# Shaping a nanobody against an SMI1/KNR4 family protein

The target is an SMI1/KNR4 family protein from an unclassified Exiguobacterium.

Target sequence: MEVEQIVKATKEIYGETSNIYVGYGRTKLVSFSYGDPLTEEEIERFEEKTKWVVPAAFRNFLRLHNGAVLFDDPEYGGGPEILSLDNIVLMNQFYKLGLRSWYPIVDLHVSVILIDSERVKAGRDDYLIWMWKTGAIEDAQYLNVEFTVWLDRFIVTHGEDFWLW

Starting nanobody, numbered sequentially rather than by an antibody scheme: QVQLAETGGGLVQPGGARTLSCAASESLFSIDVMGWYRQAPGKPRELVAEINTDGNTLYGDSLKGRFTISRDNAANTVNLQMNNLAPEDTALYYCNAKRLRGIDPAEYWGQGTQVTVSS

In silico complex, binder last:
Amino acid sequence: MEVEQIVKATKEIYGETSNIYVGYGRTKLVSFSYGDPLTEEEIERFEEKTKWVVPAAFRNFLRLHNGAVLFDDPEYGGGPEILSLDNIVLMNQFYKLGLRSWYPIVDLHVSVILIDSERVKAGRDDYLIWMWKTGAIEDAQYLNVEFTVWLDRFIVTHGEDFWLW
Amino acid sequence: QVQLAETGGGLVQPGGARTLSCAASESLFSIDVMGWYRQAPGKPRELVAEINTDGNTLYGDSLKGRFTISRDNAANTVNLQMNNLAPEDTALYYCNAKRLRGIDPAEYWGQGTQVTVSS
């Protein structure tokens, strides 16, 4: 399944807002918002400026949307955020997240999903990392899935931290 | 549970200024990062500013140095001074608090305060 198909299905299933189950018989209203698409040239400039490598799956997402907020809480706000390119740089500067070759792509507020550029450069698919925003590098966890698989599972679980189960 | 209460929103003329304030129900020293986010209709929520317990700050790239976040430990508030406001600054502004150390990392949001800059 391709990233484009997952994003299209998500929009068809949830629309602008939707009620979802959050466990224990409860529901909540959530919303979805999506950034504007990036060109390939804009992504290449990001790679040149940062020296990070963007894997194909995340590149495909960015060509659809430069960032997104998923399962947003209309009352309290602040759903999980797939970061725009600018916000990737800003978050990396503030939180000191792991190795210089790692960069954040999903803000989970107290934790973060990152990409390991060195693994992407080496042609590996196991480049996703999870860690607490103030966590030690040795406590970070490789998720052993690439971005397309992560996104599909994240959507299916209604934005749950499924890798921690 | 940290409760957050925003004040200071409202209607502002272009070029005007406004200060938002966020009161926390717990000591600011127990909260690792306090910040402000904003969301205009149909757009992703974006970072406006964050400040940590050391006083280090982070600003959203689109703000162009017009906004200043500060802590008032005596009042137990975090403030956002906004200058030279423009219609694109119209949004619902949320206070955010992150407790990142300890056994139970958590994040808290306020209800938001609307800032509307007339066109």

Every structure and outcome here is a computed prediction about the interface, not a laboratory measurement.

## CDR3 beside target H109

Q: Round 1 tries K98Y in the binder's CDR3 loop. The lysine rests against target H109, near the like charge of target K133. Does a neutral ring do better?

A: It ranks lower, and the starting design stays the running best. The variant has no reliable modelled pose, so contacts cannot explain why.

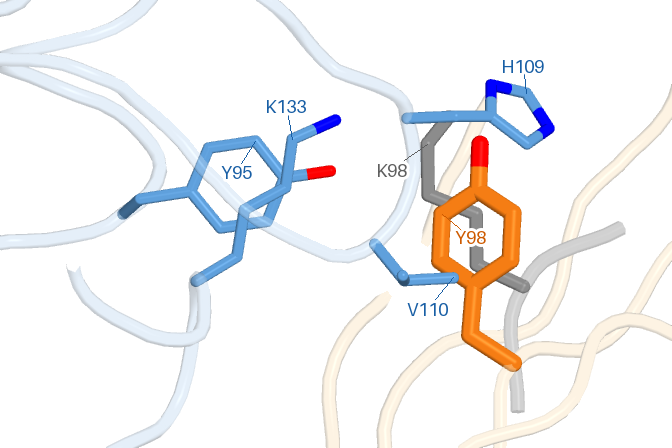
K98Y, with the old side chain gray, the new one orange, and target Y95, H109, V110 and K133 blue. Here and below, any dashes link polar atoms that lie close in one sampled model; the discussion ignores those that don't recur across predictions.

Q: Binder E107 touches target H109 and hydrogen-bonds to it. What happens when round 2 shortens it with E107D?

A: The edit is predicted to be helpful and is kept. The aspartate touches H109 without the hydrogen bond, while binder framework residues Y94 and Q111 gain contact with target Y76. A shorter side chain may let the neighbouring framework settle closer.

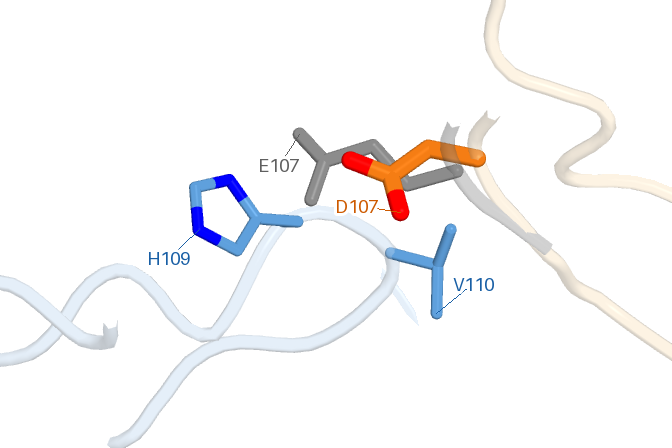
E107D beside target H109 and V110.

## CDR2 and the target helix

Q: Round 3 makes Y59V in CDR2, where the tyrosine only grazes target L90. Does removing the ring matter?

A: The design ranks higher and becomes the running best. Valine also just grazes L90, but binder R45 gains contact with target G78, and binder D61 no longer sits near the like-charged target D86. Any benefit is probably indirect.

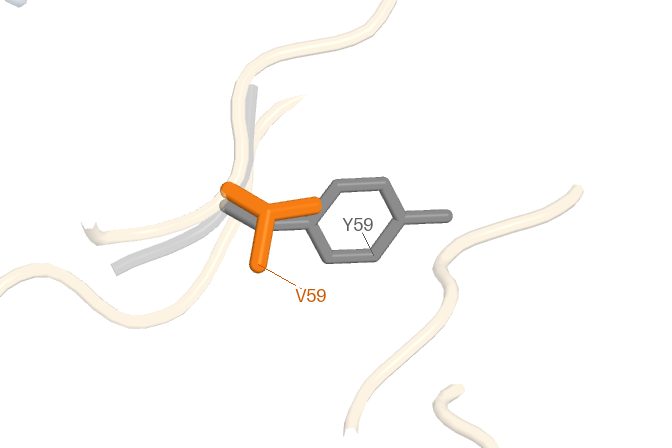
Y59V, with no target residue close enough to draw.

Q: Next door, binder L58 lies against target L90 and F94. How does this hydrophobic patch take L58W in round 4?

A: Tryptophan is predicted to be harmful, so leucine stays. The ring reaches the same partners, while binder L100 loses contact with target K133. The extra bulk may nudge the binder out of position.

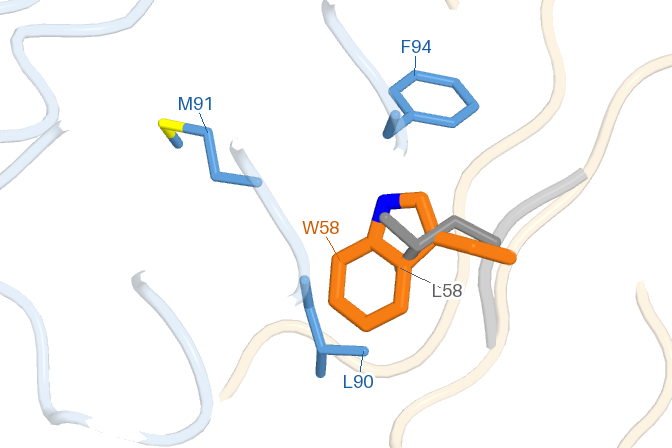
L58W beside target L90, M91 and F94.

## The loops around target V110 and F94

Q: In CDR3, P105 sits against target V110 and W132. What does P105H do in round 5?

A: It ranks lower and is dropped. Histidine meets the same residues, so the contacts leave the difference unexplained.

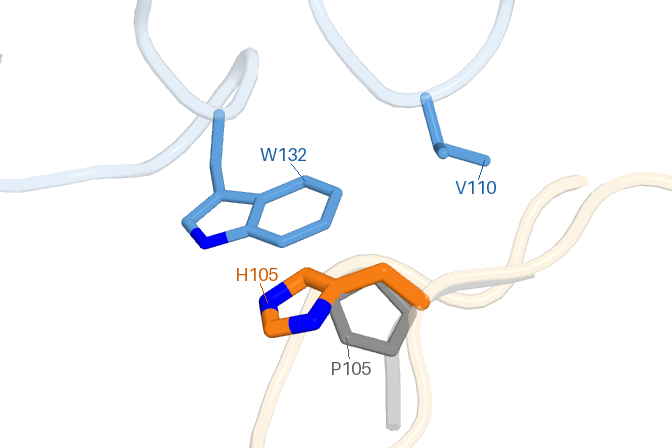
P105H beside target V110 and W132.

Q: Round 6 replaces that proline through P105R and adds N56E at a CDR2 position that skims target F94. How does the pair fare?

A: Together they rank higher, and both carry forward. Binder R105 retains target V110 and W132, E56 still skims F94, and binder N52 gains contact with F94, although binder D61 is again near target D86. Arginine can lie favorably against a tryptophan ring, but neither edit can be credited alone.

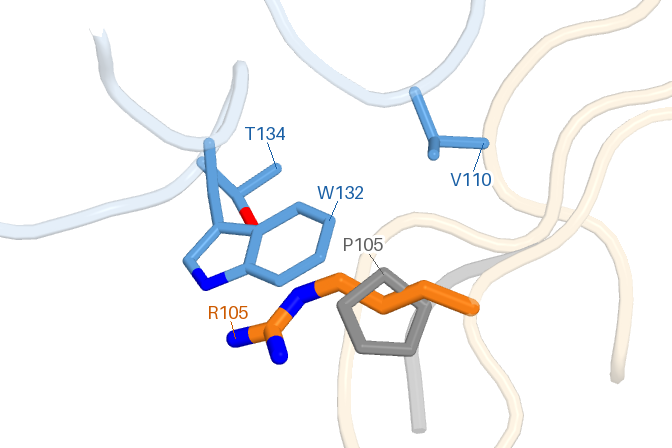
P105R beside target V110, W132 and T134.

Q: Round 7 combines V33Y, L58Y and R101K. In CDR1, V33 touches target F94 and Y95; binder L58 meets target L90 and F94, and binder R101 meets target T134. What follows?

A: The design ranks far lower, with no dependable pose, and is discarded. Two new rings might crowd the helix around F94, though their effects cannot be separated from that of R101K.

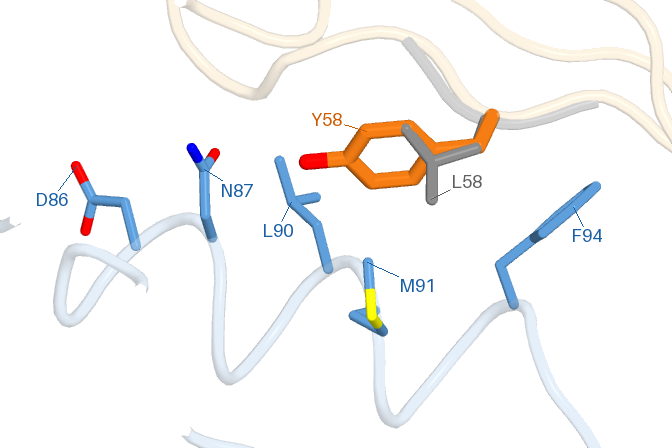
L58Y laid onto the earlier design's pose, near target N87, L90, M91 and F94.

Q: Binder L100 nestles against target V110, K133 and T134, with a backbone hydrogen bond to T134. Binder R105 lies on target V110 and W132. What comes of L100F with R105G in round 8?

A: The pair is predicted to be very harmful and is not kept. The binder cannot be placed with confidence. Adding bulk at one site while removing a side chain at the other may disturb how CDR3 sits over V110.

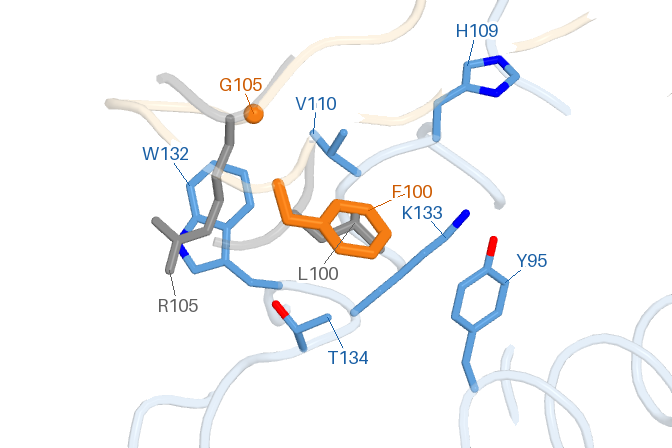
L100F and R105G near target V110, W132, K133 and T134.

Q: Round 9 repeats K98Y on the current running best, whose lysine still touches target H109 near target K133. Does the changed background matter?

A: This time it ranks far lower, and lysine stays. Y98 touches and hydrogen-bonds to H109, but binder D107 loses the hydrogen bond it has by now formed there. The two side chains may compete for the histidine.

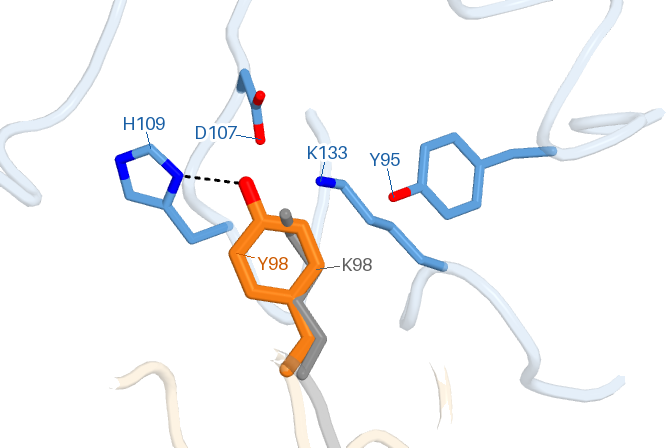
K98Y among target Y95, D107, H109 and K133.

Q: Round 10 brings I51F, L100Q and R105V. In CDR2, I51 only brushes target F94, while binder L100 and R105 cover the target patch of V110 and W132 through T134. Where does this design rank?

A: Far lower, leaving the running best unchanged. No trustworthy pose emerges. Polar glutamine may be a poor substitute for leucine's hydrophobic packing, but any of the edits could contribute.

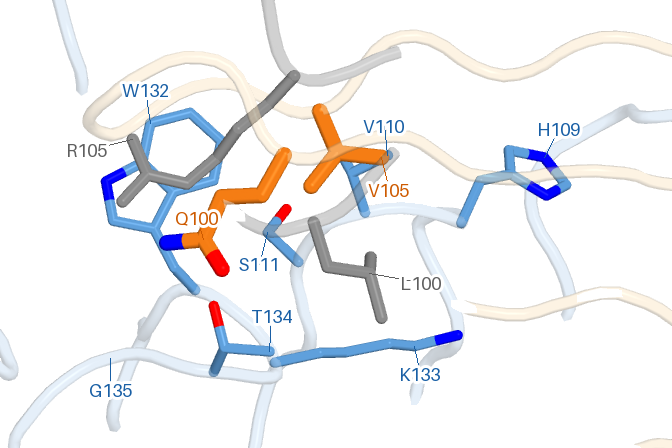
L100Q and R105V laid onto the earlier design's pose, near target V110, W132, K133 and T134.

## Around target H109

Q: Round 11 pairs R101N with D107E. Binder R101 leans on target T134, and binder D107 touches and hydrogen-bonds to target H109. What do these polar swaps do?

A: They are predicted to be strongly harmful and are dropped. Binder N101 hydrogen-bonds to T134 and E107 keeps the H109 interactions, but binder N52 loses target F94, and binder D61 leaves target D86. Those distant changes suggest a shifted pose that local hydrogen bonds do not make up for.

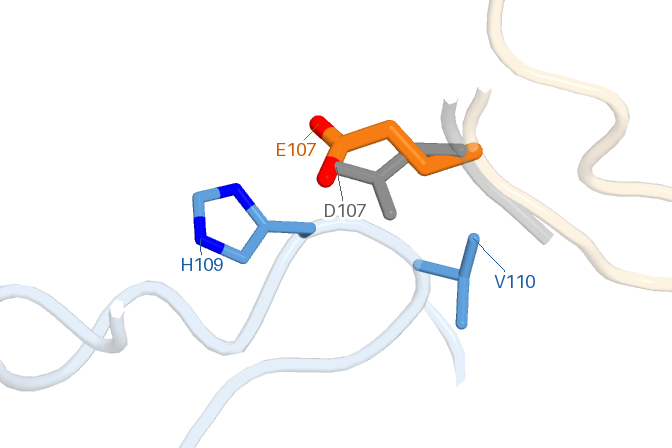
D107E beside target H109 and V110.

Q: Round 12 makes D107A, removing the binder carboxylate beside its hydrogen-bond partner, target H109. How does alanine compare?

A: Alanine ranks higher and joins the running best. It touches H109 without that bond, and binder Y94 also loses a hydrogen bond to the backbone of target E75. These losses do not explain the gain, but the trend from glutamate to aspartate to alanine suggests that small size matters more here than charge.

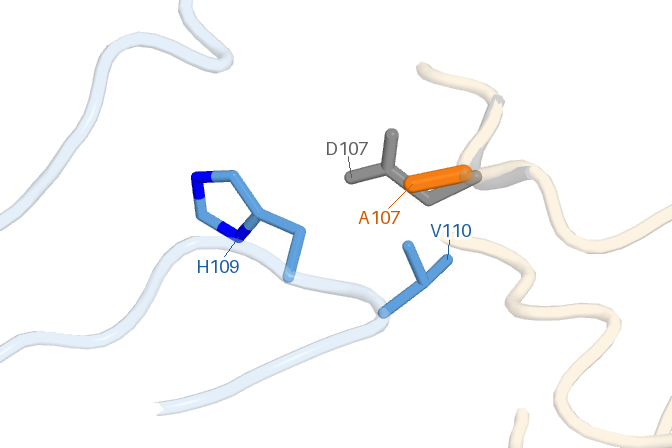
D107A beside target H109 and V110.

Q: Round 13 combines F29A, K98Y and I103R. Binder F29 in CDR1 and I103 in CDR3 have no lasting target contact, while binder K98 remains against target H109, near target K133. What is the result?

A: The combination is predicted to be helpful, and all three edits stay. A29 and R103 find no steady partner, while Y98 touches and hydrogen-bonds to H109, and the lysine's like-charge pairing is gone. Tyrosine may fit now that binder position 107 is no longer acidic, as it is in rounds 1 and 9. The accompanying edits could also account for the gain.

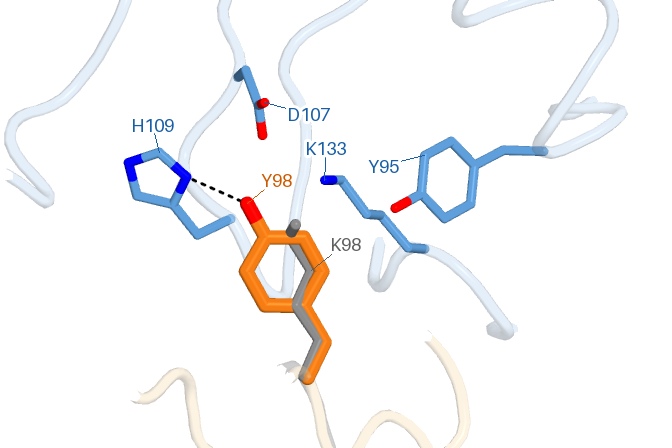
K98Y with target Y95, D107, H109 and K133.

## CDR3 against target K133 and T134

Q: Round 14 tries T57N, L100M and A106G. Binder T57 and A106 lightly touch target F94 and V110 respectively, and binder L100 holds its place against target V110, K133 and T134. How does the set perform?

A: It ranks far lower and is set aside. M100 keeps leucine's partners and adds target Y95, but loses the backbone hydrogen bond to T134. N57 and G106 remain marginal. Binder A107 regains contact with target H109, while binder E56 loses a salt bridge that the running best makes to target K96. The lost polar links may outweigh the added packing.

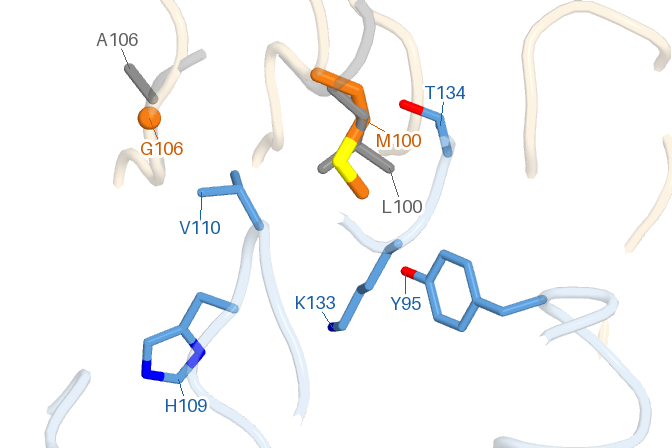
L100M and A106G near target Y95, V110, K133 and T134.

Q: Round 15 tests L100F alone. Can a ring stand in for leucine against target V110, K133 and T134?

A: The swap is predicted to be harmful, so leucine remains. F100 keeps those partners and reaches target Y95, but lacks the backbone hydrogen bond. Binder R101 loses T134, and binder R45 loses target G78 and G79. The larger side chain probably displaces the loop.

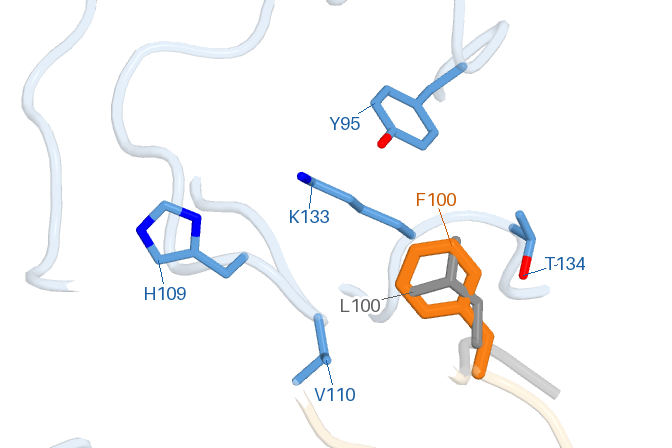
L100F beside target Y95, V110, K133 and T134.

Q: What if round 16 goes smaller with L100G, removing the side chain from that same patch?

A: The design ranks far lower and is rejected, with no convincing pose. Glycine probably sacrifices hydrophobic packing and loosens CDR3.

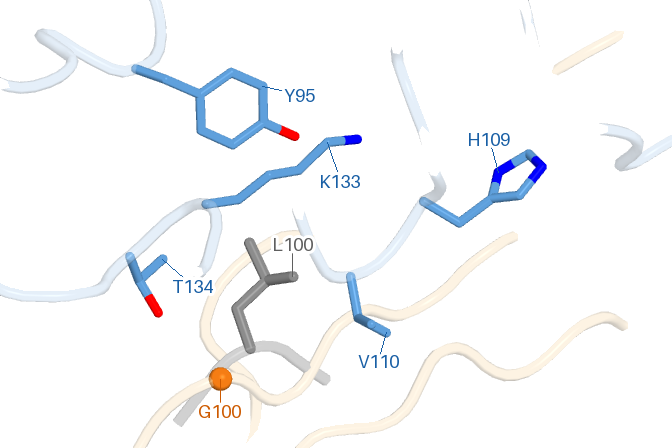
L100G beside target V110, K133 and T134.

Q: Round 17 joins L100F with R105H. Both old residues touch target V110, with leucine also on target K133 and T134 and arginine on target W132. How do two rings fare?

A: They rank lower, and the running best stands. Both keep their packing partners, and binder Y98 gains target Y95. However, the T134 backbone bond and the same binder R45 and R101 contacts vanish as in round 15, suggesting that phenylalanine causes a similar shift.

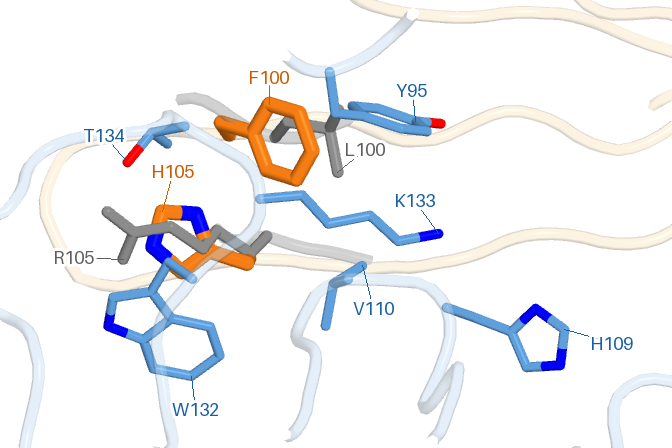
L100F and R105H near target V110, W132, K133 and T134.

## The whole interface

The best design overall comes from round 13 and ranks far higher than the start, with a confidently predicted interface. It carries F29A, N56E, Y59V, K98Y, I103R, P105R and E107A.

Final sequence: QVQLAETGGGLVQPGGARTLSCAASESLASIDVMGWYRQAPGKPRELVAEINTDGETLVGDSLKGRFTISRDNAANTVNLQMNNLAPEDTALYYCNAYRLRGRDRAAYWGQGTQVTVSS

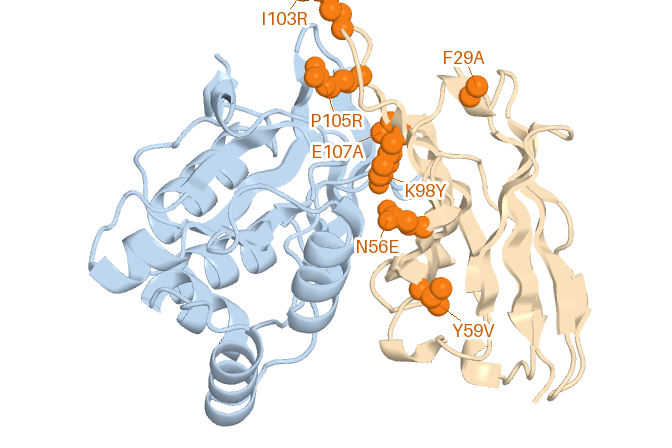
The final complex, with the target pale blue, the binder pale orange, and side chains that differ from the start as orange spheres.

In CDR3, the predictions favor leucine at binder position 100, fitted against target V110, K133 and T134 with its backbone hydrogen bond intact. Every design replacing it ranks lower, even those that add contacts. Beside target H109, they favor a small residue at binder position 107, and accept Y98 only in a design without an acid there. Binder R105 appears to suit target V110 and W132, though it arrives with another edit; histidine fares worse.

Along the target helix bearing L90, F94 and Y95, the favored design keeps modest hydrophobic side chains at binder V33 and L58, has valine at 59, and hydrogen-bonds to target Y95 through binder E50. Binder E56 pairs with target K96. In the framework, R45 forms a salt bridge with target D72, Y94 and Q111 meet target Y76, and W109 lies on target G78 and H109, although no round edits these positions.

The predictions argue against bulky rings at binder positions 58 and 100, against stripping position 100 to glycine, and against assuming that an extra contact or hydrogen bond makes a better design.